User: The target is a bacterial polymerase nucleotidyl transferase domain-containing protein.

Target sequence: MKDKNEIITFLKAHKEEMQKKYGLRKIGVFGSYVRGDAKKDSDIDIAVEMNEEHIFRNFFALEQYLRENLKTNVDLGIESSIKPYVKKHILEEIIYV

Starting minibinder: SRYVTEEDLEEFRSQIEIAAARLRERGAAEEDIEELFRKTFEAAKVLPPFAVLNYLRTAIRRLRRKYPPLQ

Backbone model:
Amino acid sequence: MKDKNEIITFLKAHKEEMQKKYGLRKIGVFGSYVRGDAKKDSDIDIAVEMNEEHIFRNFFALEQYLRENLKTNVDLGIESSIKPYVKKHILEEIIYV
Amino acid sequence: SRYVTEEDLEEFRSQIEIAAARLRERGAAEEDIEELFRKTFEAAKVLPPFAVLNYLRTAIRRLRRKYPPLQ
């Protein structure tokens, strides 16, 4: 199971690739992996902003890319579409790369 | 933002079918799979693409909790 630092290191190293291939504009990690209470079956919580072009294709391709490279299921969400109540708590812990 | 186009729906359909297949591997009831498709495509008629994506993510997450891995 990858820890927070391994996840952050991967995202930083591949951010430019994800921007070019999938239209990524912004990416952050939050949730149990950031808090240090992730369990064996925990998904990695990731919030993104993405260009709108081919968004369905690019969103699922990015999720698969992250799952394959991080070897753990990824719960990918569009940050701007998260409800304000939930977003407040995410913004207190999210680590952007 | 913009509304979901027919091209968006084609891209979306293949991806939701992949998610459905994985839920079936967990033993998800076909009625839950059918509801996932129906509600998500109904949402696509009235919501912009980003909202449909977050709706789908939330719906799949709920079903994954209802049907945990068989191990």
């Amino acid at each position: 199971m990858k820890d927070k630092n391994e996840i952050i290191t991967f995202l930083k190293a591949h951010k430019e690739e994800m921007q070019k291939k999938y239209g990524l504009r912004k990416i952050g990690v939050f949730g149990s992996y950031v808090r240090g209470d992730a369990k064996k079956d925990s998904d990695i919580d990731i919030a993104v902003e993405m260009n709108e072009e081919h968004i369905f294709r690019n969103f699922f391709a990015l999720e698969q890319y992250l799952r394959e490279n991080l070897k753990t299921n990824v719960d990918l969400g569009i940050e701007s579409s998260i409800k304000p109540y939930v977003k407040k708590h995410i913004l207190e812990e999210i680590i952007y790369v | 933002s913009r509304y979901v186009t027919e091209e968006d729906l084609e891209e979306f359909r293949s991806q939701i079918e992949i998610a459905a297949a994985r839920l079936r591997e967990r033993g998800a009831a076909e009625e839950d799979i059918e509801e996932l498709f129906r509600k998500t495509f109904e949402a696509a008629k009235v919501l912009p693409p980003f909202a449909v994506l977050n709706y789908l993510r939330t719906a799949i997450r709920r079903l994954r909790r209802k049907y945990p891995p068989l191990q």

All structures and binding effects here are computed predictions rather than measurements.

The first trial is F12M, in the binder's helix 1, where F12 rests against target F56 and F60. How would predicted binding shift?

Expert: It would probably strengthen by a wide margin, and this variant becomes the reference. M12 keeps target F56 but leaves F60. Binder E11, L53 and R57 gain contact with target H54, I78 and F59, respectively, while binder V4 and P49 come away from F56. A flexible methionine may let the helices settle better than a rigid ring does.

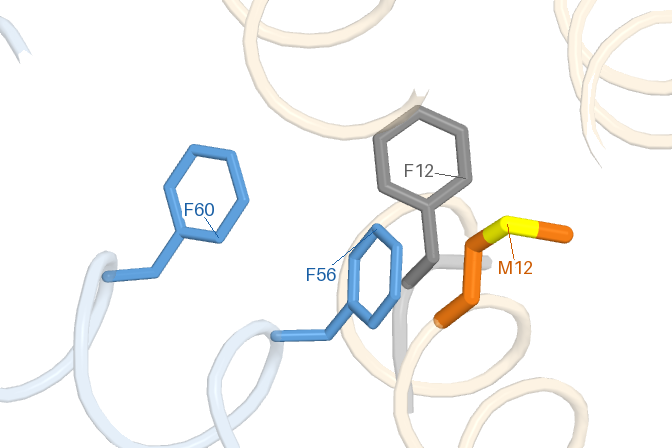
F12M beside target F56 and F60, with the old side chain gray, the new one orange and target residues blue. The close-ups each come from a single predicted structure, whose polar contacts are dashed; only those that persist from model to model count as bonds in the text.

User: Q15, also in helix 1, touches target F60. Is the prediction a gain, a loss or no change from Q15L?

Expert: A loss, so Q15 stays. L15 reaches both target F56 and F60, yet the added hydrophobic contact does not help. The contacts leave this result unexplained.

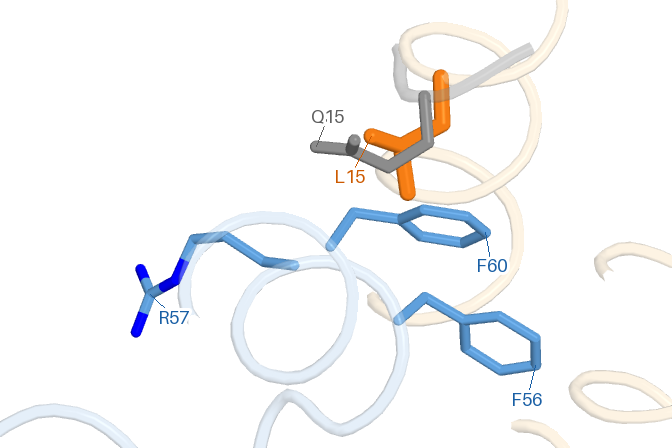
Q15L with target F56, R57 and F60.

User: E11 in helix 1 hydrogen-bonds to target H54 and lies against target R57. True or false: E11M would cost the binder some predicted binding.

Expert: True, and the predicted loss is large. M11 touches target F56 and R57 but gives up H54, and binder L56 and I60 lose target F60. This spot probably needs a polar partner for the histidine, with a negative charge also suiting the nearby arginine.

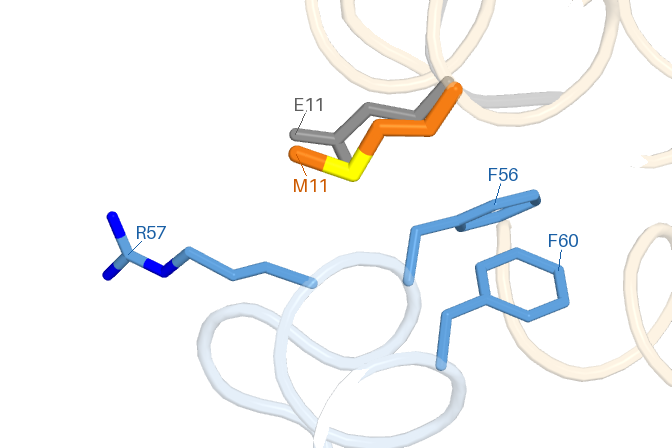
E11M near target F56, R57 and F60, with the old binder laid onto the new pose.

User: L53 in helix 3 contacts target I55, F56, F59, F60 and I78. How would binding shift with L53V?

Expert: It is predicted to strengthen, making F12M/L53V the reference. V53 retains target I55, F56 and F59. Next door, binder N54 leaves target S81 for I78 and hydrogen-bonds to its backbone. The shorter side chain may let helix 3 sit more comfortably on this hydrophobic patch.

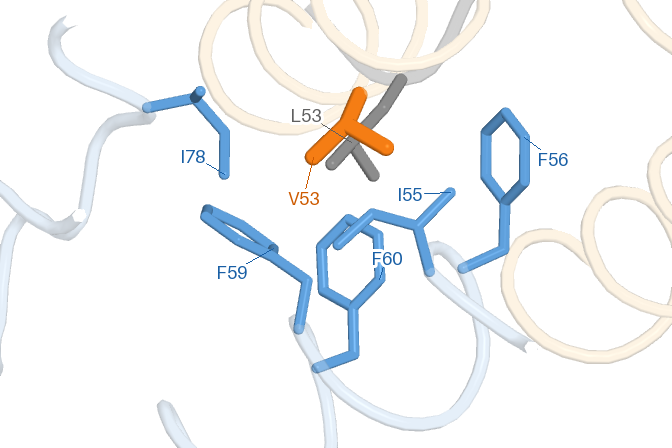
L53V among target I55, F56, F59, F60 and I78.

User: R61 in helix 3 forms salt bridges with target D43 and D75. Gain, loss or no change from R61Q?

Expert: No real change is predicted, and the reference stands. Q61 hydrogen-bonds to target D75, and binder R57 picks up packing against target L76. Either these compensate, or the salt bridges contribute little.

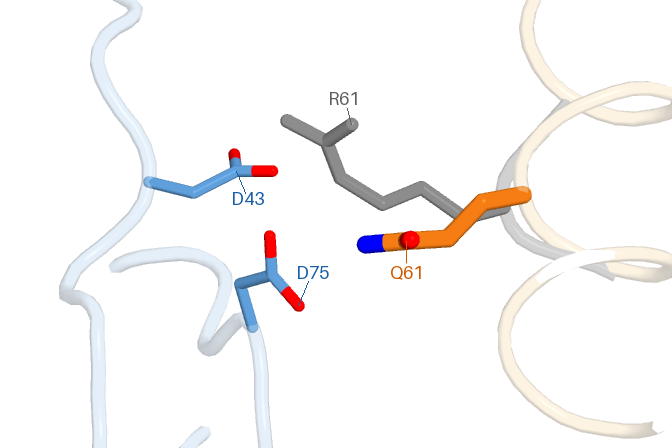
R61Q beside target D43 and D75.

User: True or false: R61N, replacing the same salt-bridging arginine, would weaken predicted binding.

Expert: False; binding is expected to hold about level. N61 only grazes target D75, while binder R57 moves its salt bridge from target D75 to E63. Pairing with D75 therefore looks dispensable.

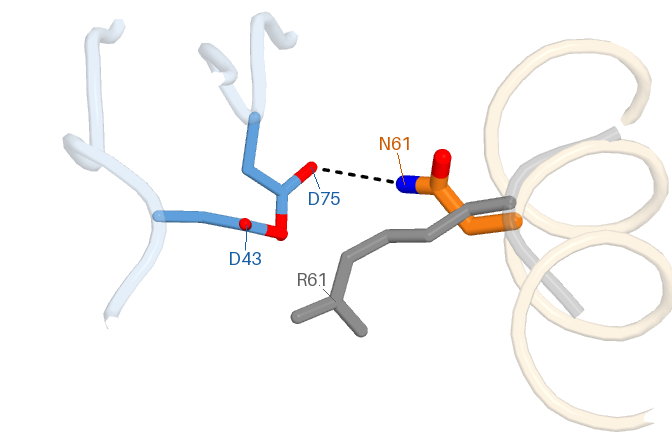
R61N beside target D43 and D75.

User: F50, early in helix 3, lies against target N51, E52, I55 and I78. What would F50Y do to binding?

Expert: Predicted binding would hardly move. Y50 contacts target I78 and S81, and binder N54 trades I78, including the backbone hydrogen bond, for S81. This part of the site seems to accept more than one arrangement.

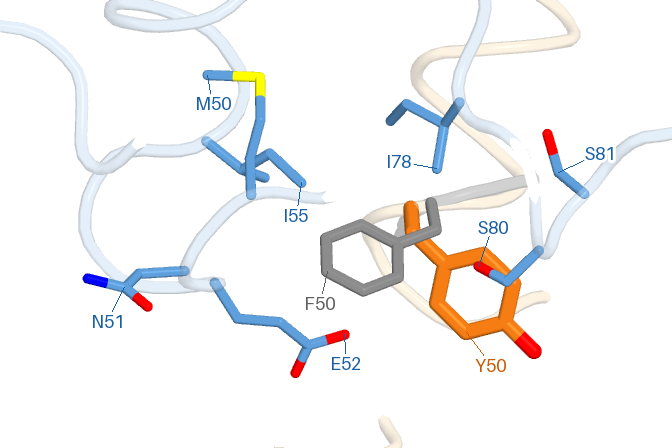
F50Y with target N51, E52, I55, I78 and S81.

User: Back at binder R61, which pairs with target D43 and D75: gain, loss or no change from R61L?

Expert: Essentially no change in the prediction. L61 rests against target D75 without any salt bridge, and binder R57 again adds packing with target L76. Charge appears unnecessary at position 61.

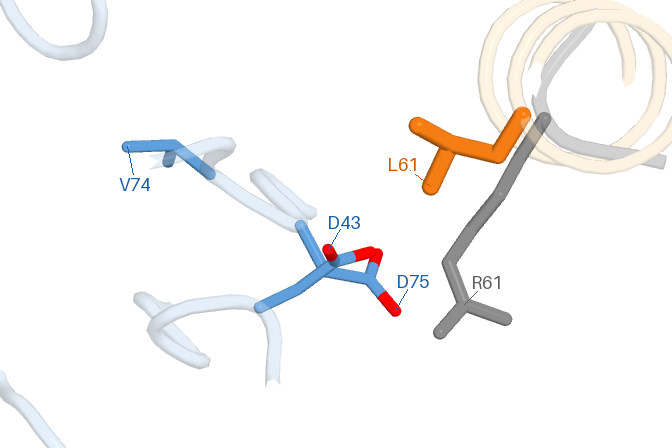
R61L near target D43, V74 and D75.

User: In the current reference, binder Q15 touches target F56 and F60. True or false: Q15Y would cost some binding.

Expert: True, predicted binding falls sharply. Y15 holds only F60, binder I60 loses that same ring, and binder N54 loses target I78. The bulky tyrosine may disturb how helix 3 sits. Since leucine also fares worse, glutamine's slim, polar side chain may suit this position.

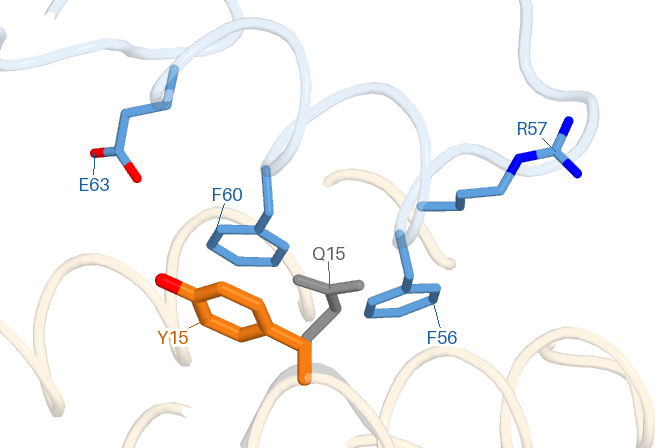
Q15Y with target F56, R57, F60 and E63.

User: Binder L56 in helix 3 leans on target F60. How would binding respond to L56Y?

Expert: It is predicted to weaken greatly. Y56 still meets target F60, but binder Q15, N54 and I60 lose their packing with target F56, I78 and F60, respectively. The larger ring probably props the surfaces apart.

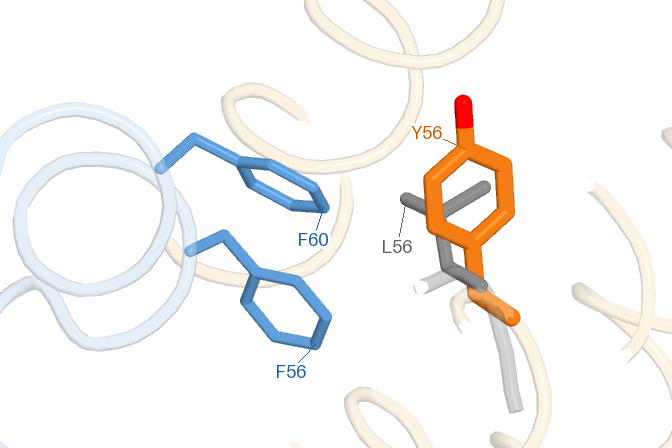
L56Y beside target F56 and F60.

User: Binder R57 in helix 3 touches target F59 and F60, forms a salt bridge with D75 and hydrogen-bonds to the L76 backbone. Gain, loss or no change from R57A?

Expert: A predicted gain, so F12M/L53V/R57A becomes the reference. A57 keeps target F59 and F60 despite dropping the polar links. Binder N54 adds target G77, while binder R61 loses its bridge to target D43. Alanine favors helices and may fit against the rings without the cost of pinning down a long, charged side chain.

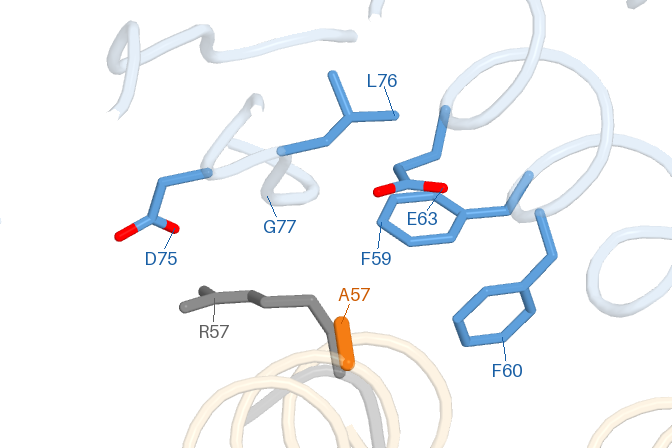
R57A with target F59, F60, D75, L76 and G77.

User: V52 in helix 3 sits against target F56. True or false: V52W would reduce predicted binding.

Expert: True, and by a lot. W52 still touches F56, but binder E11, V53 and A57 lose packing with target H54, I55 and F60, respectively. Binder R22 also comes near target R67, another positive charge. Tryptophan probably forces the binder into a poorer position.

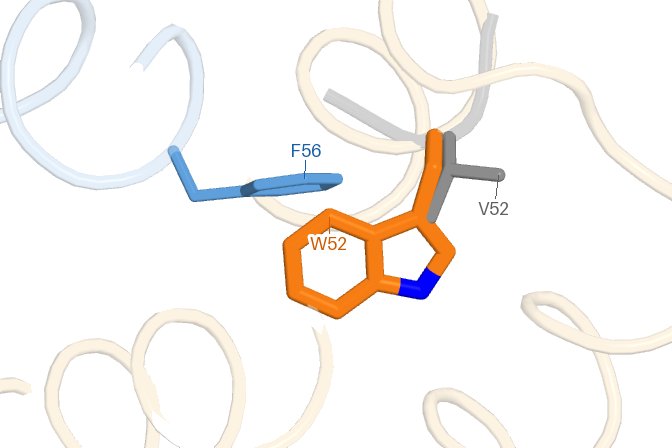
V52W beside target F56.

User: A51 in helix 3 just brushes target S81. How would binding shift with A51L?

Expert: It is expected to stay about the same. L51 makes fuller contact with S81, and the other contacts hold. There seems to be room here, but little to earn from setting leucine against a small polar loop residue.

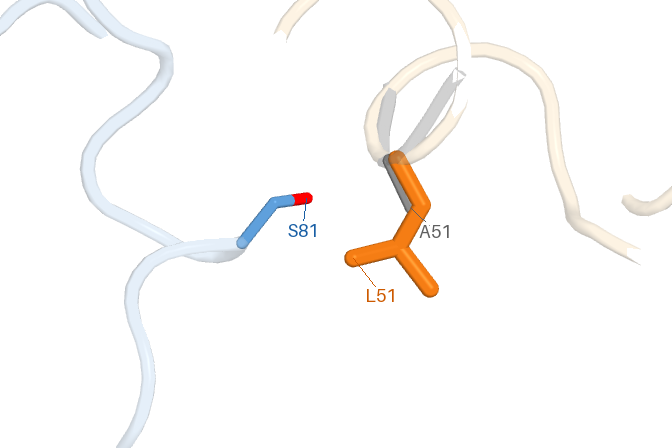
A51L beside target S81.

User: Binder R61 now touches and pairs with target D75 alone. Gain, loss or no change from R61S?

Expert: No appreciable change is predicted. S61 leaves D75 and only skims target D43. With binder R57 already gone, this suggests that the earlier tolerance at 61 does not depend on a neighboring arginine standing in.

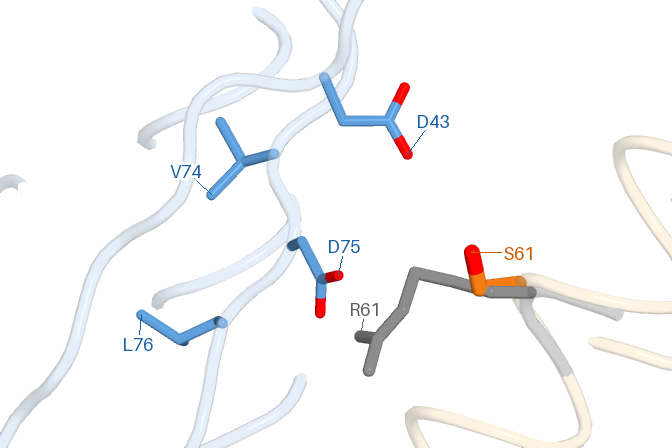
R61S near target D43, V74, D75 and L76.

User: Binder F50 still contacts target N51, E52, I55 and I78. True or false: F50L would give up some binding.

Expert: False; modelled binding is retained, with no clear gain. L50 keeps all of those but N51, and binder R61 adds a hydrogen bond to the target L76 backbone. An aromatic ring seems optional here.

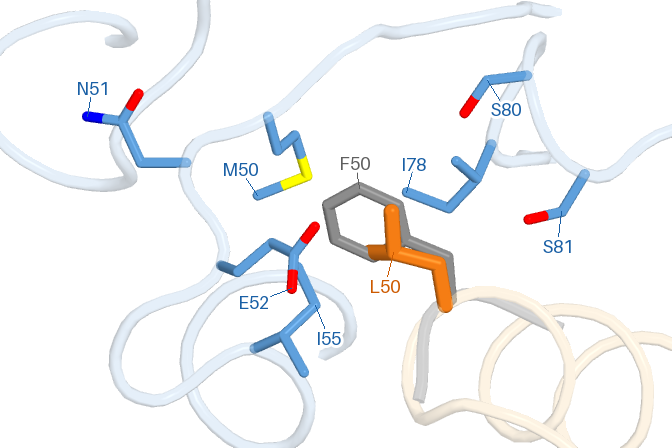
F50L with target N51, E52, I55 and I78.

User: Binder V53 nestles against target I55, F56 and F59. What would V53W do to binding?

Expert: Predicted binding would weaken severely. The variant cannot be placed reliably on the target, so its contacts are unknown. With valine ahead of leucine and tryptophan far behind valine, limited space is the likely explanation.

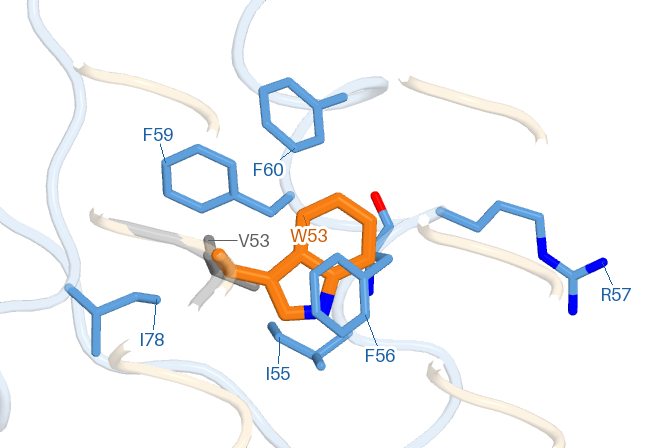
V53W laid onto the earlier design's pose, with target I55, F56, F59, F60 and I78.

User: Gain, loss or no change from R61K, at the binder's salt bridge to target D75?

Expert: No change to speak of in the prediction. K61 preserves both the packing and the bridge, as lysine's positive charge allows. Neutral residues fare similarly, so the bridge is probably not the reason.

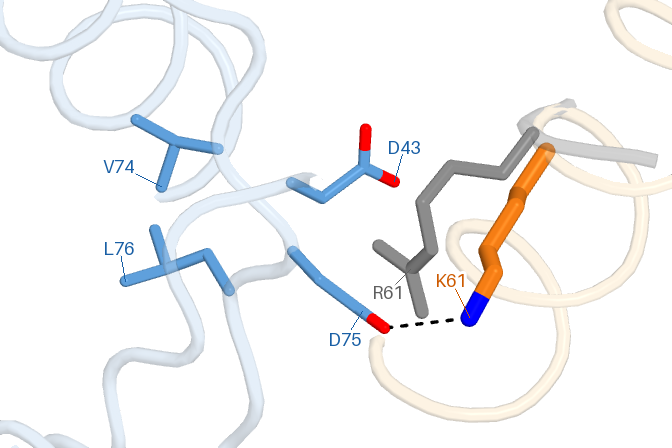
R61K near target D43, V74, D75 and L76.

User: True or false: F50E, replacing the binder's ring against target N51, E52, I55 and I78, would cost some binding.

Expert: False; predicted binding stays about level. E50 sits near the like charge of target E52 but still touches I55 and I78, and binder V53 gains I78. Water may screen the repulsion, or the added packing may offset it.

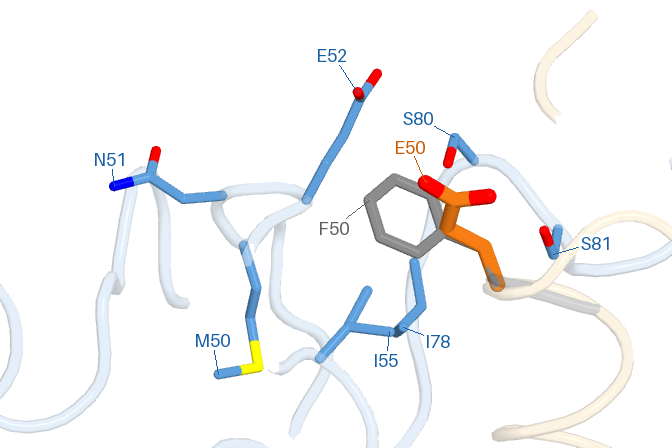
F50E with target N51, E52, I55 and I78.

User: S1, in the binder's N-terminal loop, hydrogen-bonds through its backbone to target E52. How would binding shift with S1N?

Expert: It would probably not shift, by the prediction. N1 has no stable contact with the target, suggesting that a hydrogen bond from the chain's end is worth little. The reference is unchanged.

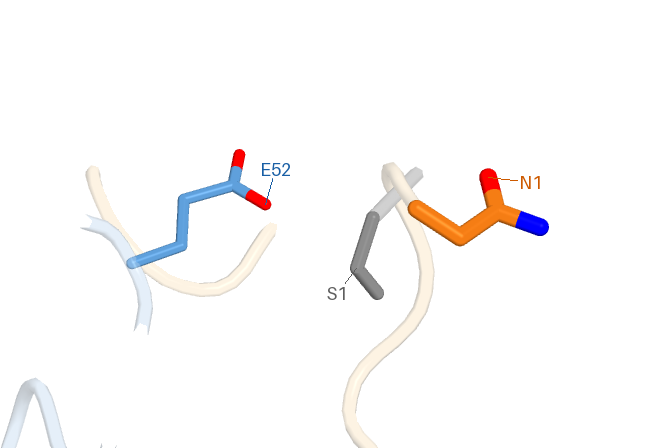
S1N near target E52.

User: Which design ranks best overall, and what does this target want from a binder?

Expert: The best is F12M/L53V/R57A, with a confidently modelled interface and far better predicted binding than the start.

Its sequence: SRYVTEEDLEEMRSQIEIAAARLRERGAAEEDIEELFRKTFEAAKVLPPFAVVNYLATAIRRLRRKYPPLQ

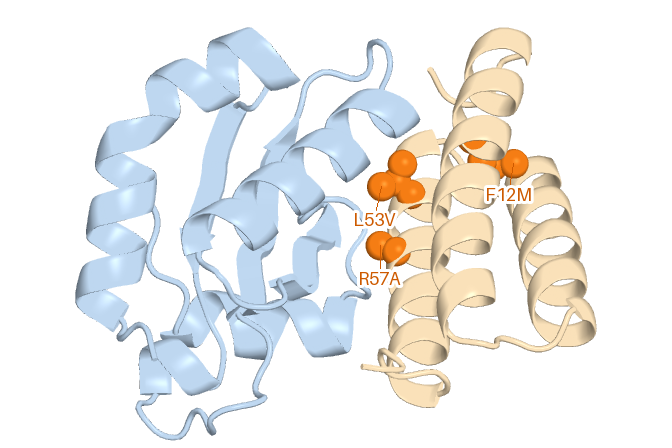
The whole final complex, with the target pale blue, the binder pale orange and side chains that differ from the start as orange spheres.

The predictions favor a close fit of modestly sized side chains around the target's helical patch of I55, F56, F59 and F60. On binder helix 1, that means flexible methionine at 12, glutamine at 15, and glutamate at 11 to hydrogen-bond with target H54 and pair with target R57. On helix 3, they favor valine at 52 and 53, leucine at 56 and alanine at 57. Binder D8, N54, I60 and R64 also contact target F56, I78, F60 and E63, respectively, though no substitution tests them.

Binder positions 1, 50, 51 and 61 accept every substitution tried without clear benefit, and salt bridges to target D43 and D75 appear optional. The predictions argue against replacing E11 or Q15 with hydrophobic residues, and against large aromatic side chains at binder positions 12, 15, 52, 53 and 56, where the target's own rings seem to leave little room.